The target was a copper-binding protein from Dietzia, and the sequence used may represent a single domain. The site addressed by the binder, a helical miniprotein of 75 residues, was formed by surface loops.

Target sequence: MRPVTRRGRAGTSPNPVLASVAAVALLVTGCGSPPEPARVTVRNVAFDPRELHVVAGDEVAWFFDDGGTYHDVVVEGLDGNAGFRAEGEHRMVFPEPGIYRVTCSIHPQMVGSVVVRPPA

Starting binder: MSPEEVEAEFKRMFKKASRELQDPIADMFRQFLAMQQQGGGGQQQQQRMQLLIREILLFLEAIMRKMRRRAAASS

Structure prediction before any mutation:
Amino acid sequence: MRPVTRRGRAGTSPNPVLASVAAVALLVTGCGSPPEPARVTVRNVAFDPRELHVVAGDEVAWFFDDGGTYHDVVVEGLDGNAGFRAEGEHRMVFPEPGIYRVTCSIHPQMVGSVVVRPPA
Amino acid sequence: MSPEEVEAEFKRMFKKASRELQDPIADMFRQFLAMQQQGGGGQQQQQRMQLLIREILLFLEAIMRKMRRRAAASS
Repeated sequence: MRPVTRRGRAGTSPNPVLASVAAVALLVTGCGSPPEPARVTVRNVAFDPRELHVVAGDEVAWFFDDGGTYHDVVVEGLDGNAGFRAEGEHRMVFPEPGIYRVTCSIHPQMVGSVVVRPPA
Repeated sequence: MSPEEVEAEFKRMFKKASRELQDPIADMFRQFLAMQQQGGGGQQQQQRMQLLIREILLFLEAIMRKMRRRAAASS
């Protein structure tokens, strides 16, 4: 009197649990803060950190905090620079992987780099 | 370079500079004037003044190079 209970077909499991887990997973992935720019502080006639590591697509911000001394930020191989600044910030997006030398036009010893890795 | 020569060079560069460069030039000259108003004719004050003058010269040279590149590009 018992027909074959072949319910392995379709592979249907209780979907409410899977839907809840998926929703929780999405919320966890969505809990990340908006990406803050990676930071370089310009002080003591230097870039701090001197070598910054980011991922392609990241934004970098240079903060000018050197007691009123003027600097700029020249990224080799890219257009756009900060202009001469003694305060505030300059932001730039790095869309392509590579190693980018960073200099100041005023101070020849001010050398840094941005190391941009491919996206995961 | 004397204070009078610094002032003359600042005025010359300010007149030639584009609007985007005039604000940094004026601000750097204000720093120079403020340093002059600090009291004390001691050796340390004189050395701080000399360091500021060197920074001013580096800055004005960087501006001059930027203006030369812009002039060359527009001809």

Every structure and binding outcome described here was predicted by computation, and none was measured.

At the start, binder helix 2 placed L21 against target F84, and P24 and D27 against target Y70. D27 also hydrogen-bonded to that tyrosine, and Q31 to the backbone of target G68. From helix 3, F59, A62, I63 and K66 covered the hydrophobic patch of target Y70, F84 and I106, while E55 hydrogen-bonded to target H107 and R65 to the backbone of target S105. All mutations were made in the binder, and each variant was compared with the parent sequence, the best design up to that point.

## Variant 1: M28L/L58E

Variant M28L/L58E had far lower predicted affinity than the parent sequence. M28 had grazed target Y70, and L58 target I106 and H107, but the variant could not be placed reliably. A carboxylate beside the nonpolar isoleucine may have been costly, although neither mutation was tested alone.

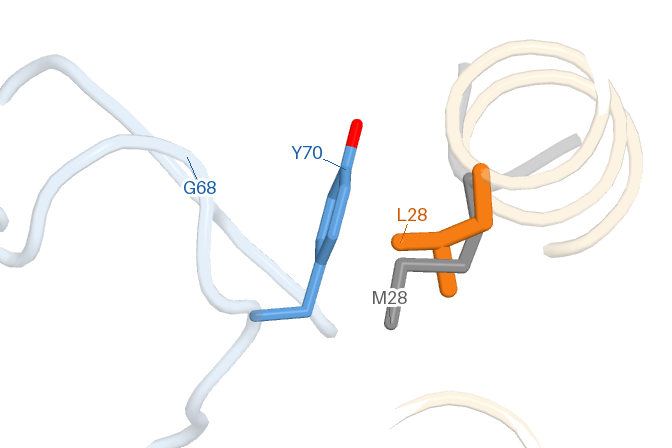
M28L beside target G68 and Y70, with the old side chain gray, the new one orange and target residues blue. These views use one predicted model apiece and draw its polar contacts as dashes; only those that persist from model to model count as bonds in the text.

## Variant 2: L58Y/F59Y

Once L58Y/F59Y was in the sequence, computed affinity fell sharply. Binder F59 had nestled among target Y70, F84 and I106, with L58 at the margin, and no dependable binding mode remained. A hydroxyl in that hydrophobic patch, or a bulkier ring next door, may have been hard to accommodate.

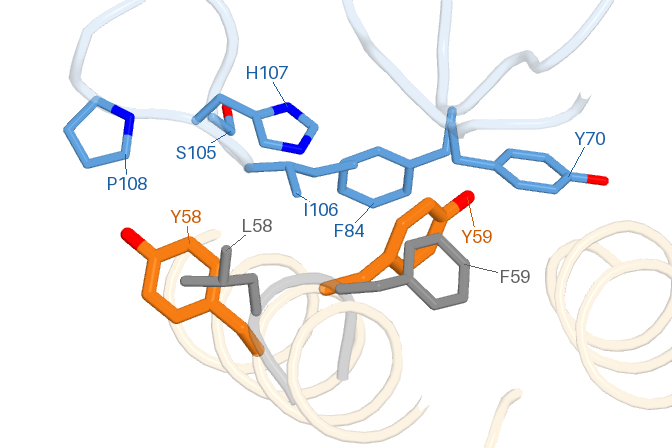
L58Y/F59Y superimposed on the parent's pose, near target Y70, F84, I106 and H107.

## Variant 3: F59D/K66G

Modelling of F59D/K66G indicated severely impaired binding. Both original side chains had rested on target F84, and the variant's position was uncertain. Aspartate put a charge in place of a central aromatic ring, while glycine removed a side chain and may have loosened helix 3.

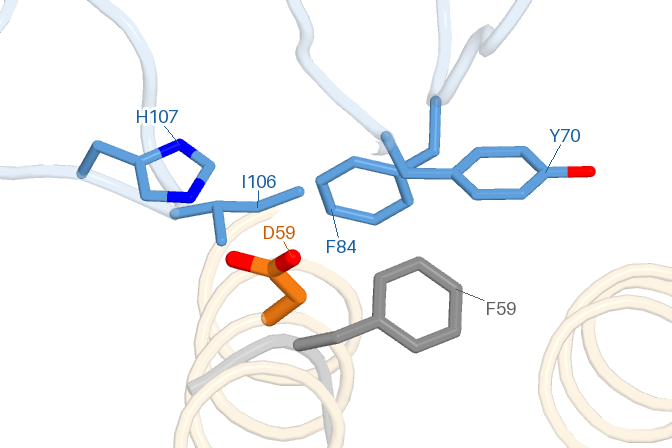
F59D overlaid on the parent's pose, with target Y70, F84, I106 and H107.

## Variant 4: D27E/E55Q

When D27E/E55Q was introduced, predicted binding was greatly weakened. D27 had hydrogen-bonded to target Y70 and E55 to target H107, and no convincing complex formed after their replacement. Both changes were conservative, which suggested that reach at binder position 27, charge at 55, or both were important.

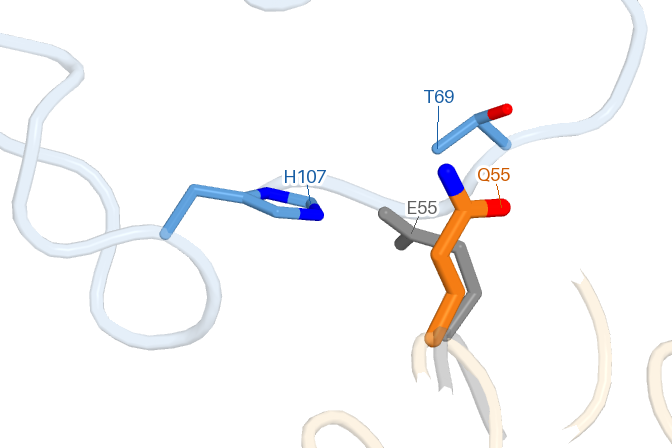
E55Q superimposed on the parent's pose, beside target T69 and H107.

## Variant 5: L21P/L58N

The L21P/L58N form was predicted to grip the target much less tightly. L21 had lain against target F84, and L58 had brushed target I106 and H107, whereas the variant had no well-defined pose. Proline may have distorted helix 2, and asparagine reduced the nonpolar surface at the rim.

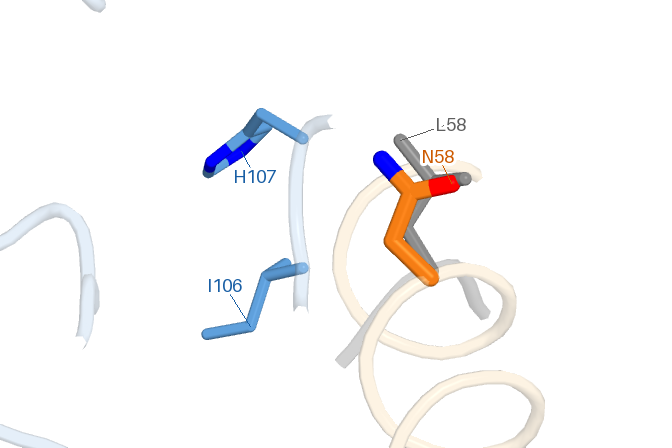
L58N next to target I106 and H107.

## Variant 6: F10L/M28Y

Variant F10L/M28Y had far higher predicted affinity and became the parent sequence. Where methionine had only skimmed target Y70, binder Y28 packed against it and hydrogen-bonded to its backbone. Tyrosine suits an exposed loop by offering both a broad ring and a polar tip. Binder position 10, in helix 1, made no lasting target contact before or after, so Y28 was the likelier contributor, though the two were not separated.

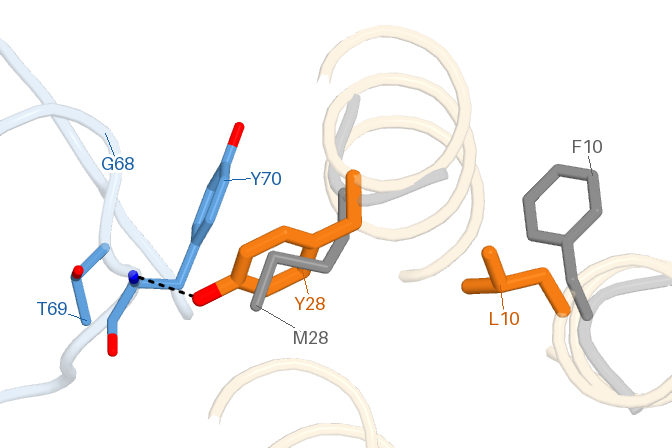
F10L/M28Y, shown with target G68, T69 and Y70.

## Variant 7: L21D/Q31E

With L21D/Q31E in the sequence, expected affinity was much lower. D21 still lay against target F84, but offered the ring a charge instead of a hydrocarbon. E31 lost glutamine's packing and hydrogen bond with target G68, plausibly because a carboxylate cannot donate to a backbone carbonyl. Binder E55 also ceased to rest on target T69.

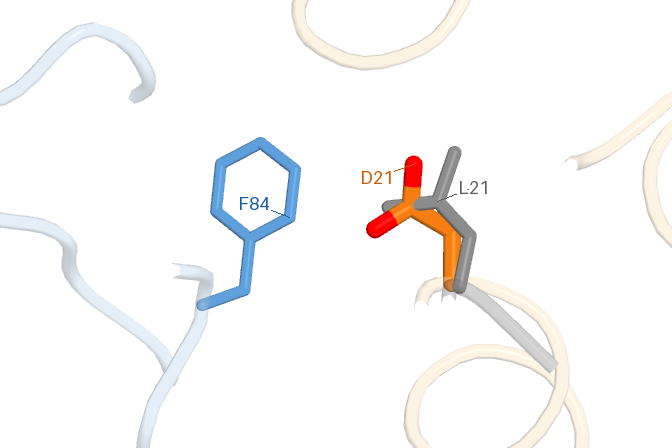
L21D beside target F84.

## Variant 8: D27F/A62W

The calculation for D27F/A62W showed strongly impaired binding. D27 had hydrogen-bonded to target Y70, and A62 had sat against target I106, but the new residues could not be located with confidence. Phenylalanine could not supply that bond, and tryptophan may have been too large for a space filled by a methyl group.

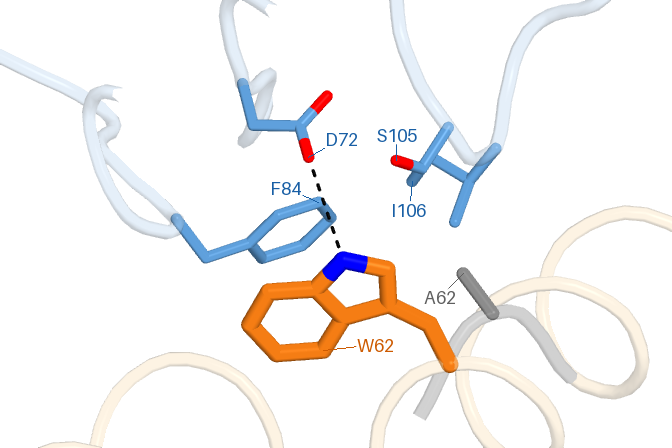
A62W among target D72, F84, S105 and I106.

## Variant 9: L10M/M35V

Introducing L10M/M35V left predicted binding essentially unchanged, and the parent sequence was kept. Neither binder position, in helices 1 and 2 respectively, engaged the target steadily in either form, consistent with tolerance of these hydrophobic exchanges.

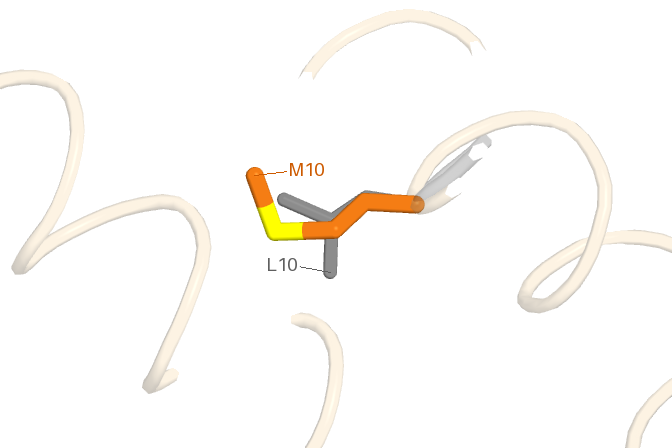
L10M, with no target residue near enough to draw.

## Variant 10: E55T/A62Y

The E55T/A62Y form held the target far less tightly in the model. E55 had leaned on target T69 and H107, hydrogen-bonding to the histidine, and A62 had met target I106. No reliable arrangement emerged for the variant. Threonine was probably too short to replace glutamate, and tyrosine, like tryptophan before it, may have crowded the interface.

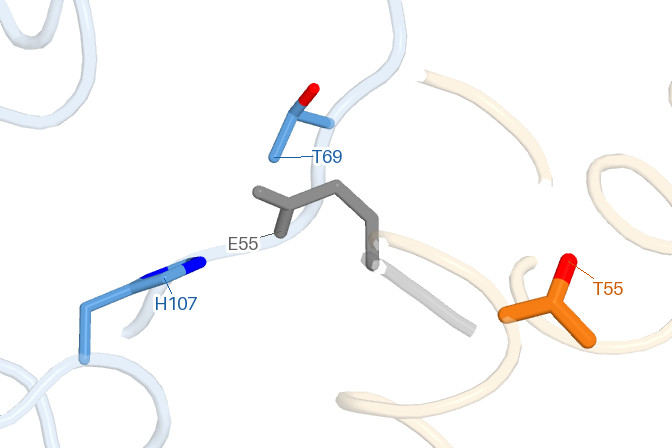
E55T overlaid on the parent's pose, with target T69 and H107.

## Variant 11: F32L/S74A

Variant F32L/S74A had higher computed affinity and was carried forward as the parent sequence. Neither position made persistent target contact before or after, and binder F59 stopped packing against target I106. The contacts did not explain the gain, although an adjustment within the binder's helices was possible.

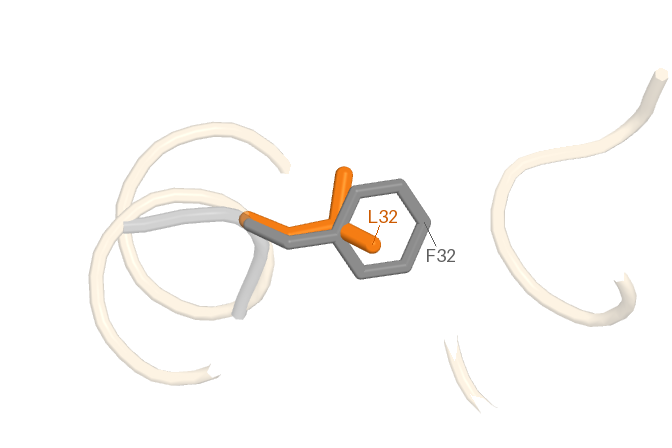
F32L, with no target residue within drawing range.

## Variant 12: L33R/L57M

Once L33R/L57M was present, predicted affinity dropped steeply. Old and new residues alike lacked steady target contacts, while binder F59 regained target I106. Replacing a leucine with charged arginine may have disturbed the binder's own packing, but the interface gave no clear explanation.

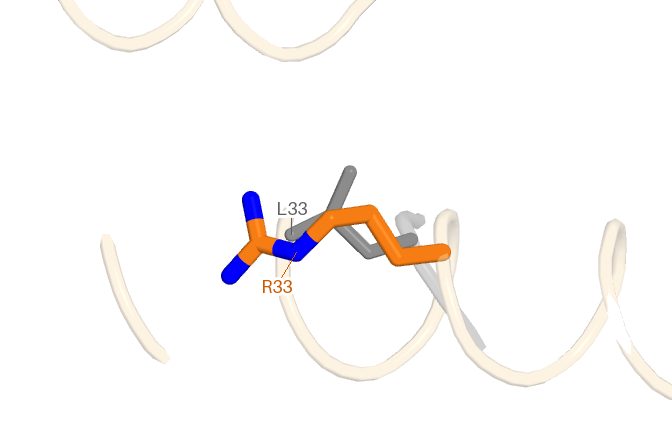
L33R, with no target residue close enough to show.

## Variant 13: F14Y/Q46R

Modelling of F14Y/Q46R indicated roughly unaltered binding, so the parent sequence stayed. The added hydroxyl in helix 1 and the added charge in helix 3 fell at positions that made no regular contact with the target in either design.

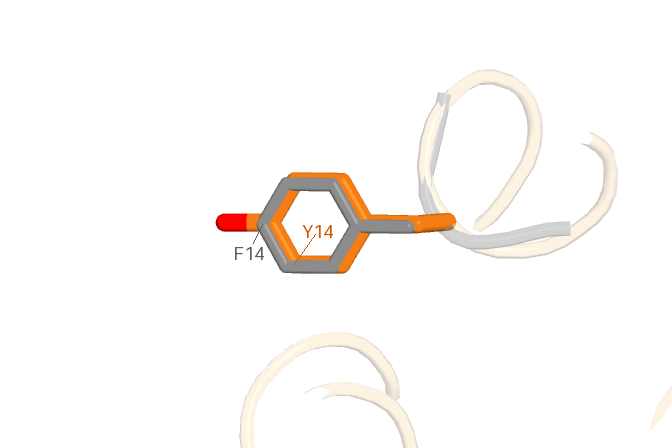
F14Y, with no target residue near enough to appear.

## Variant 14: Q50R/R69E

When Q50R/R69E entered the parent sequence, computed binding was weakened. Neither helix 3 position had a stable target contact before or after, and binder F59 again picked up target I106. The redistributed charge may have mattered, but the contacts left the cause open.

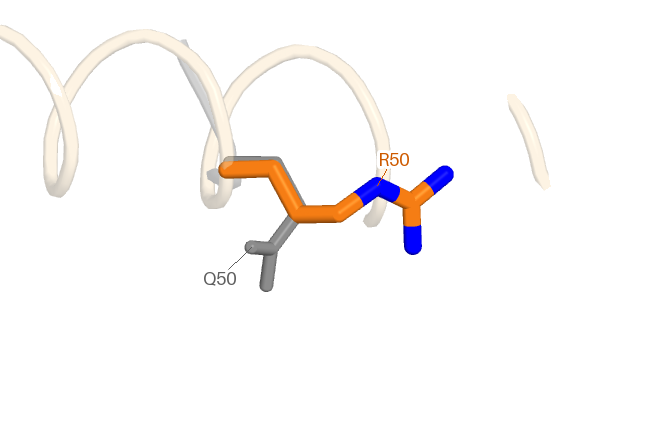
Q50R, with no target residue close enough to draw.

## Variant 15: R19P/I63V

The R19P/I63V form was predicted to grip about as tightly as the parent sequence, which was retained. Binder position 19 stayed out of steady contact, and V63 grazed target F84 as isoleucine had. Binder F59 lost its packing against target Y70 without evident cost.

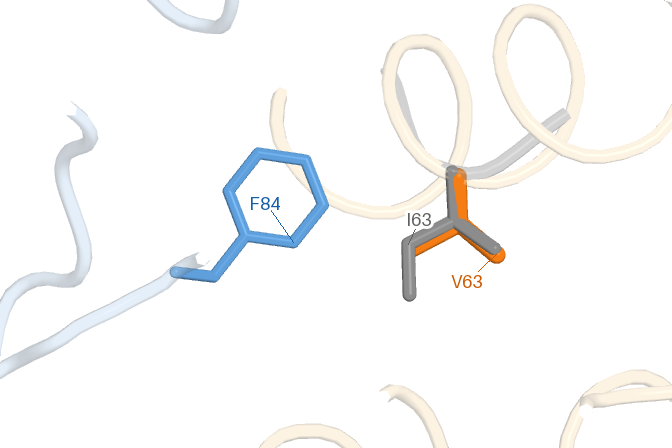
I63V near target F84.

## Variant 16: F59L/K66I

Variant F59L/K66I had much lower modelled affinity. F59 had contacted target Y70 and F84, whereas L59 met F84 and I106. Binder I66 settled against target F84, which lysine had by then only brushed, and binder Q31 lost its hydrogen bond to target G68. The extra packing evidently did not compensate, perhaps because the altered side chains shifted how the binder sat.

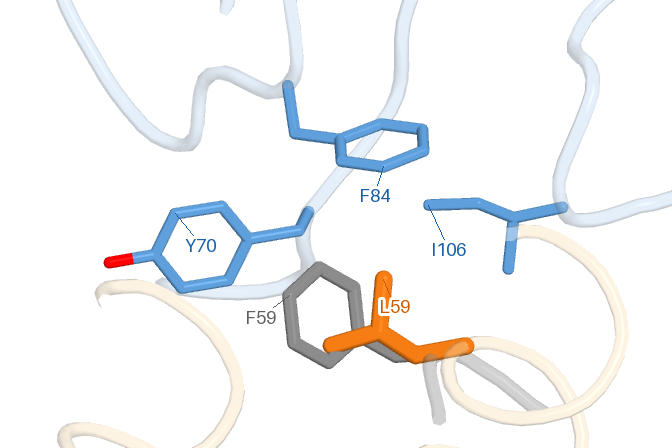
F59L among target Y70, F84 and I106.

## Variant 17: P24V/Y28S

With P24V/Y28S in place, predicted affinity was far lower. P24 and Y28 had both pressed against target Y70, with Y28 also bonding to its backbone, and the variant found no trustworthy pose. Serine lacked tyrosine's reach and ring, and valine may have fitted less well than proline.

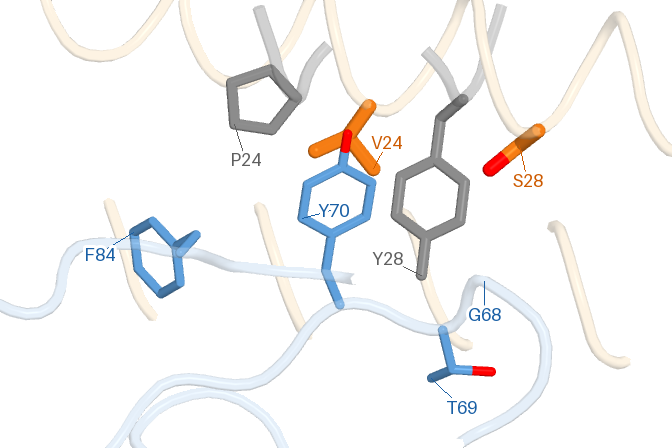
P24V/Y28S, shown with target G68, T69, Y70 and F84.

## The resulting binder and its interface

The best design overall was variant 11, which carried F10L/M28Y/F32L/S74A. It was predicted to bind far better than the starting design, with a confidently modelled interface.

Final binder: MSPEEVEAELKRMFKKASRELQDPIADYFRQLLAMQQQGGGGQQQQQRMQLLIREILLFLEAIMRKMRRRAAAAS

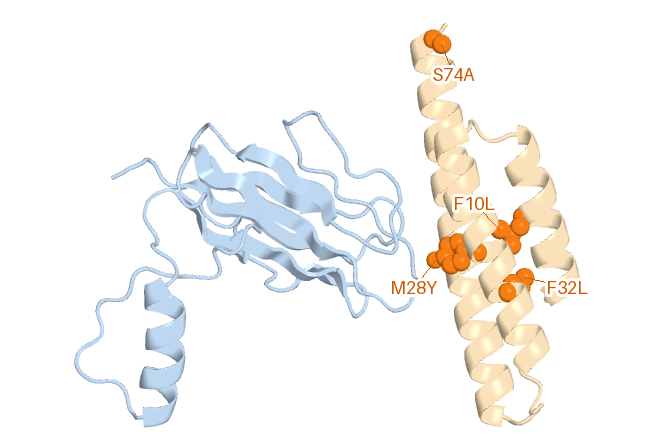
The final complex, with the target pale blue, the binder pale orange and side chains that differ from the start as orange spheres.

The predictions favored a binder organized around target Y70 and F84. Binder P24, D27 and Y28 surrounded Y70 with a compact ring, a short hydrogen-bonding acid and an aromatic side chain able to reach the backbone. Target F84 was covered by nonpolar binder residues: leucine at 21, phenylalanine at 59 and a small alanine at 62, which also met target I106. Around this core, the binder's Q31 amide, E55 carboxylate and R65 guanidinium supplied polar contacts, these residues bonding respectively to the target's G68 backbone, H107 and S105 backbone. R65 was never varied.

Because mutations came in pairs, the preferences of single positions remained inferences. The predictions disfavored variants that put acids against the hydrophobic patch, replaced binder L58 or F59, placed large rings at binder position 62, or altered the hydrogen-bonding residues D27, Y28, Q31 and E55. Away from the interface, they tolerated or favored several conservative exchanges, while charge changes were less dependable.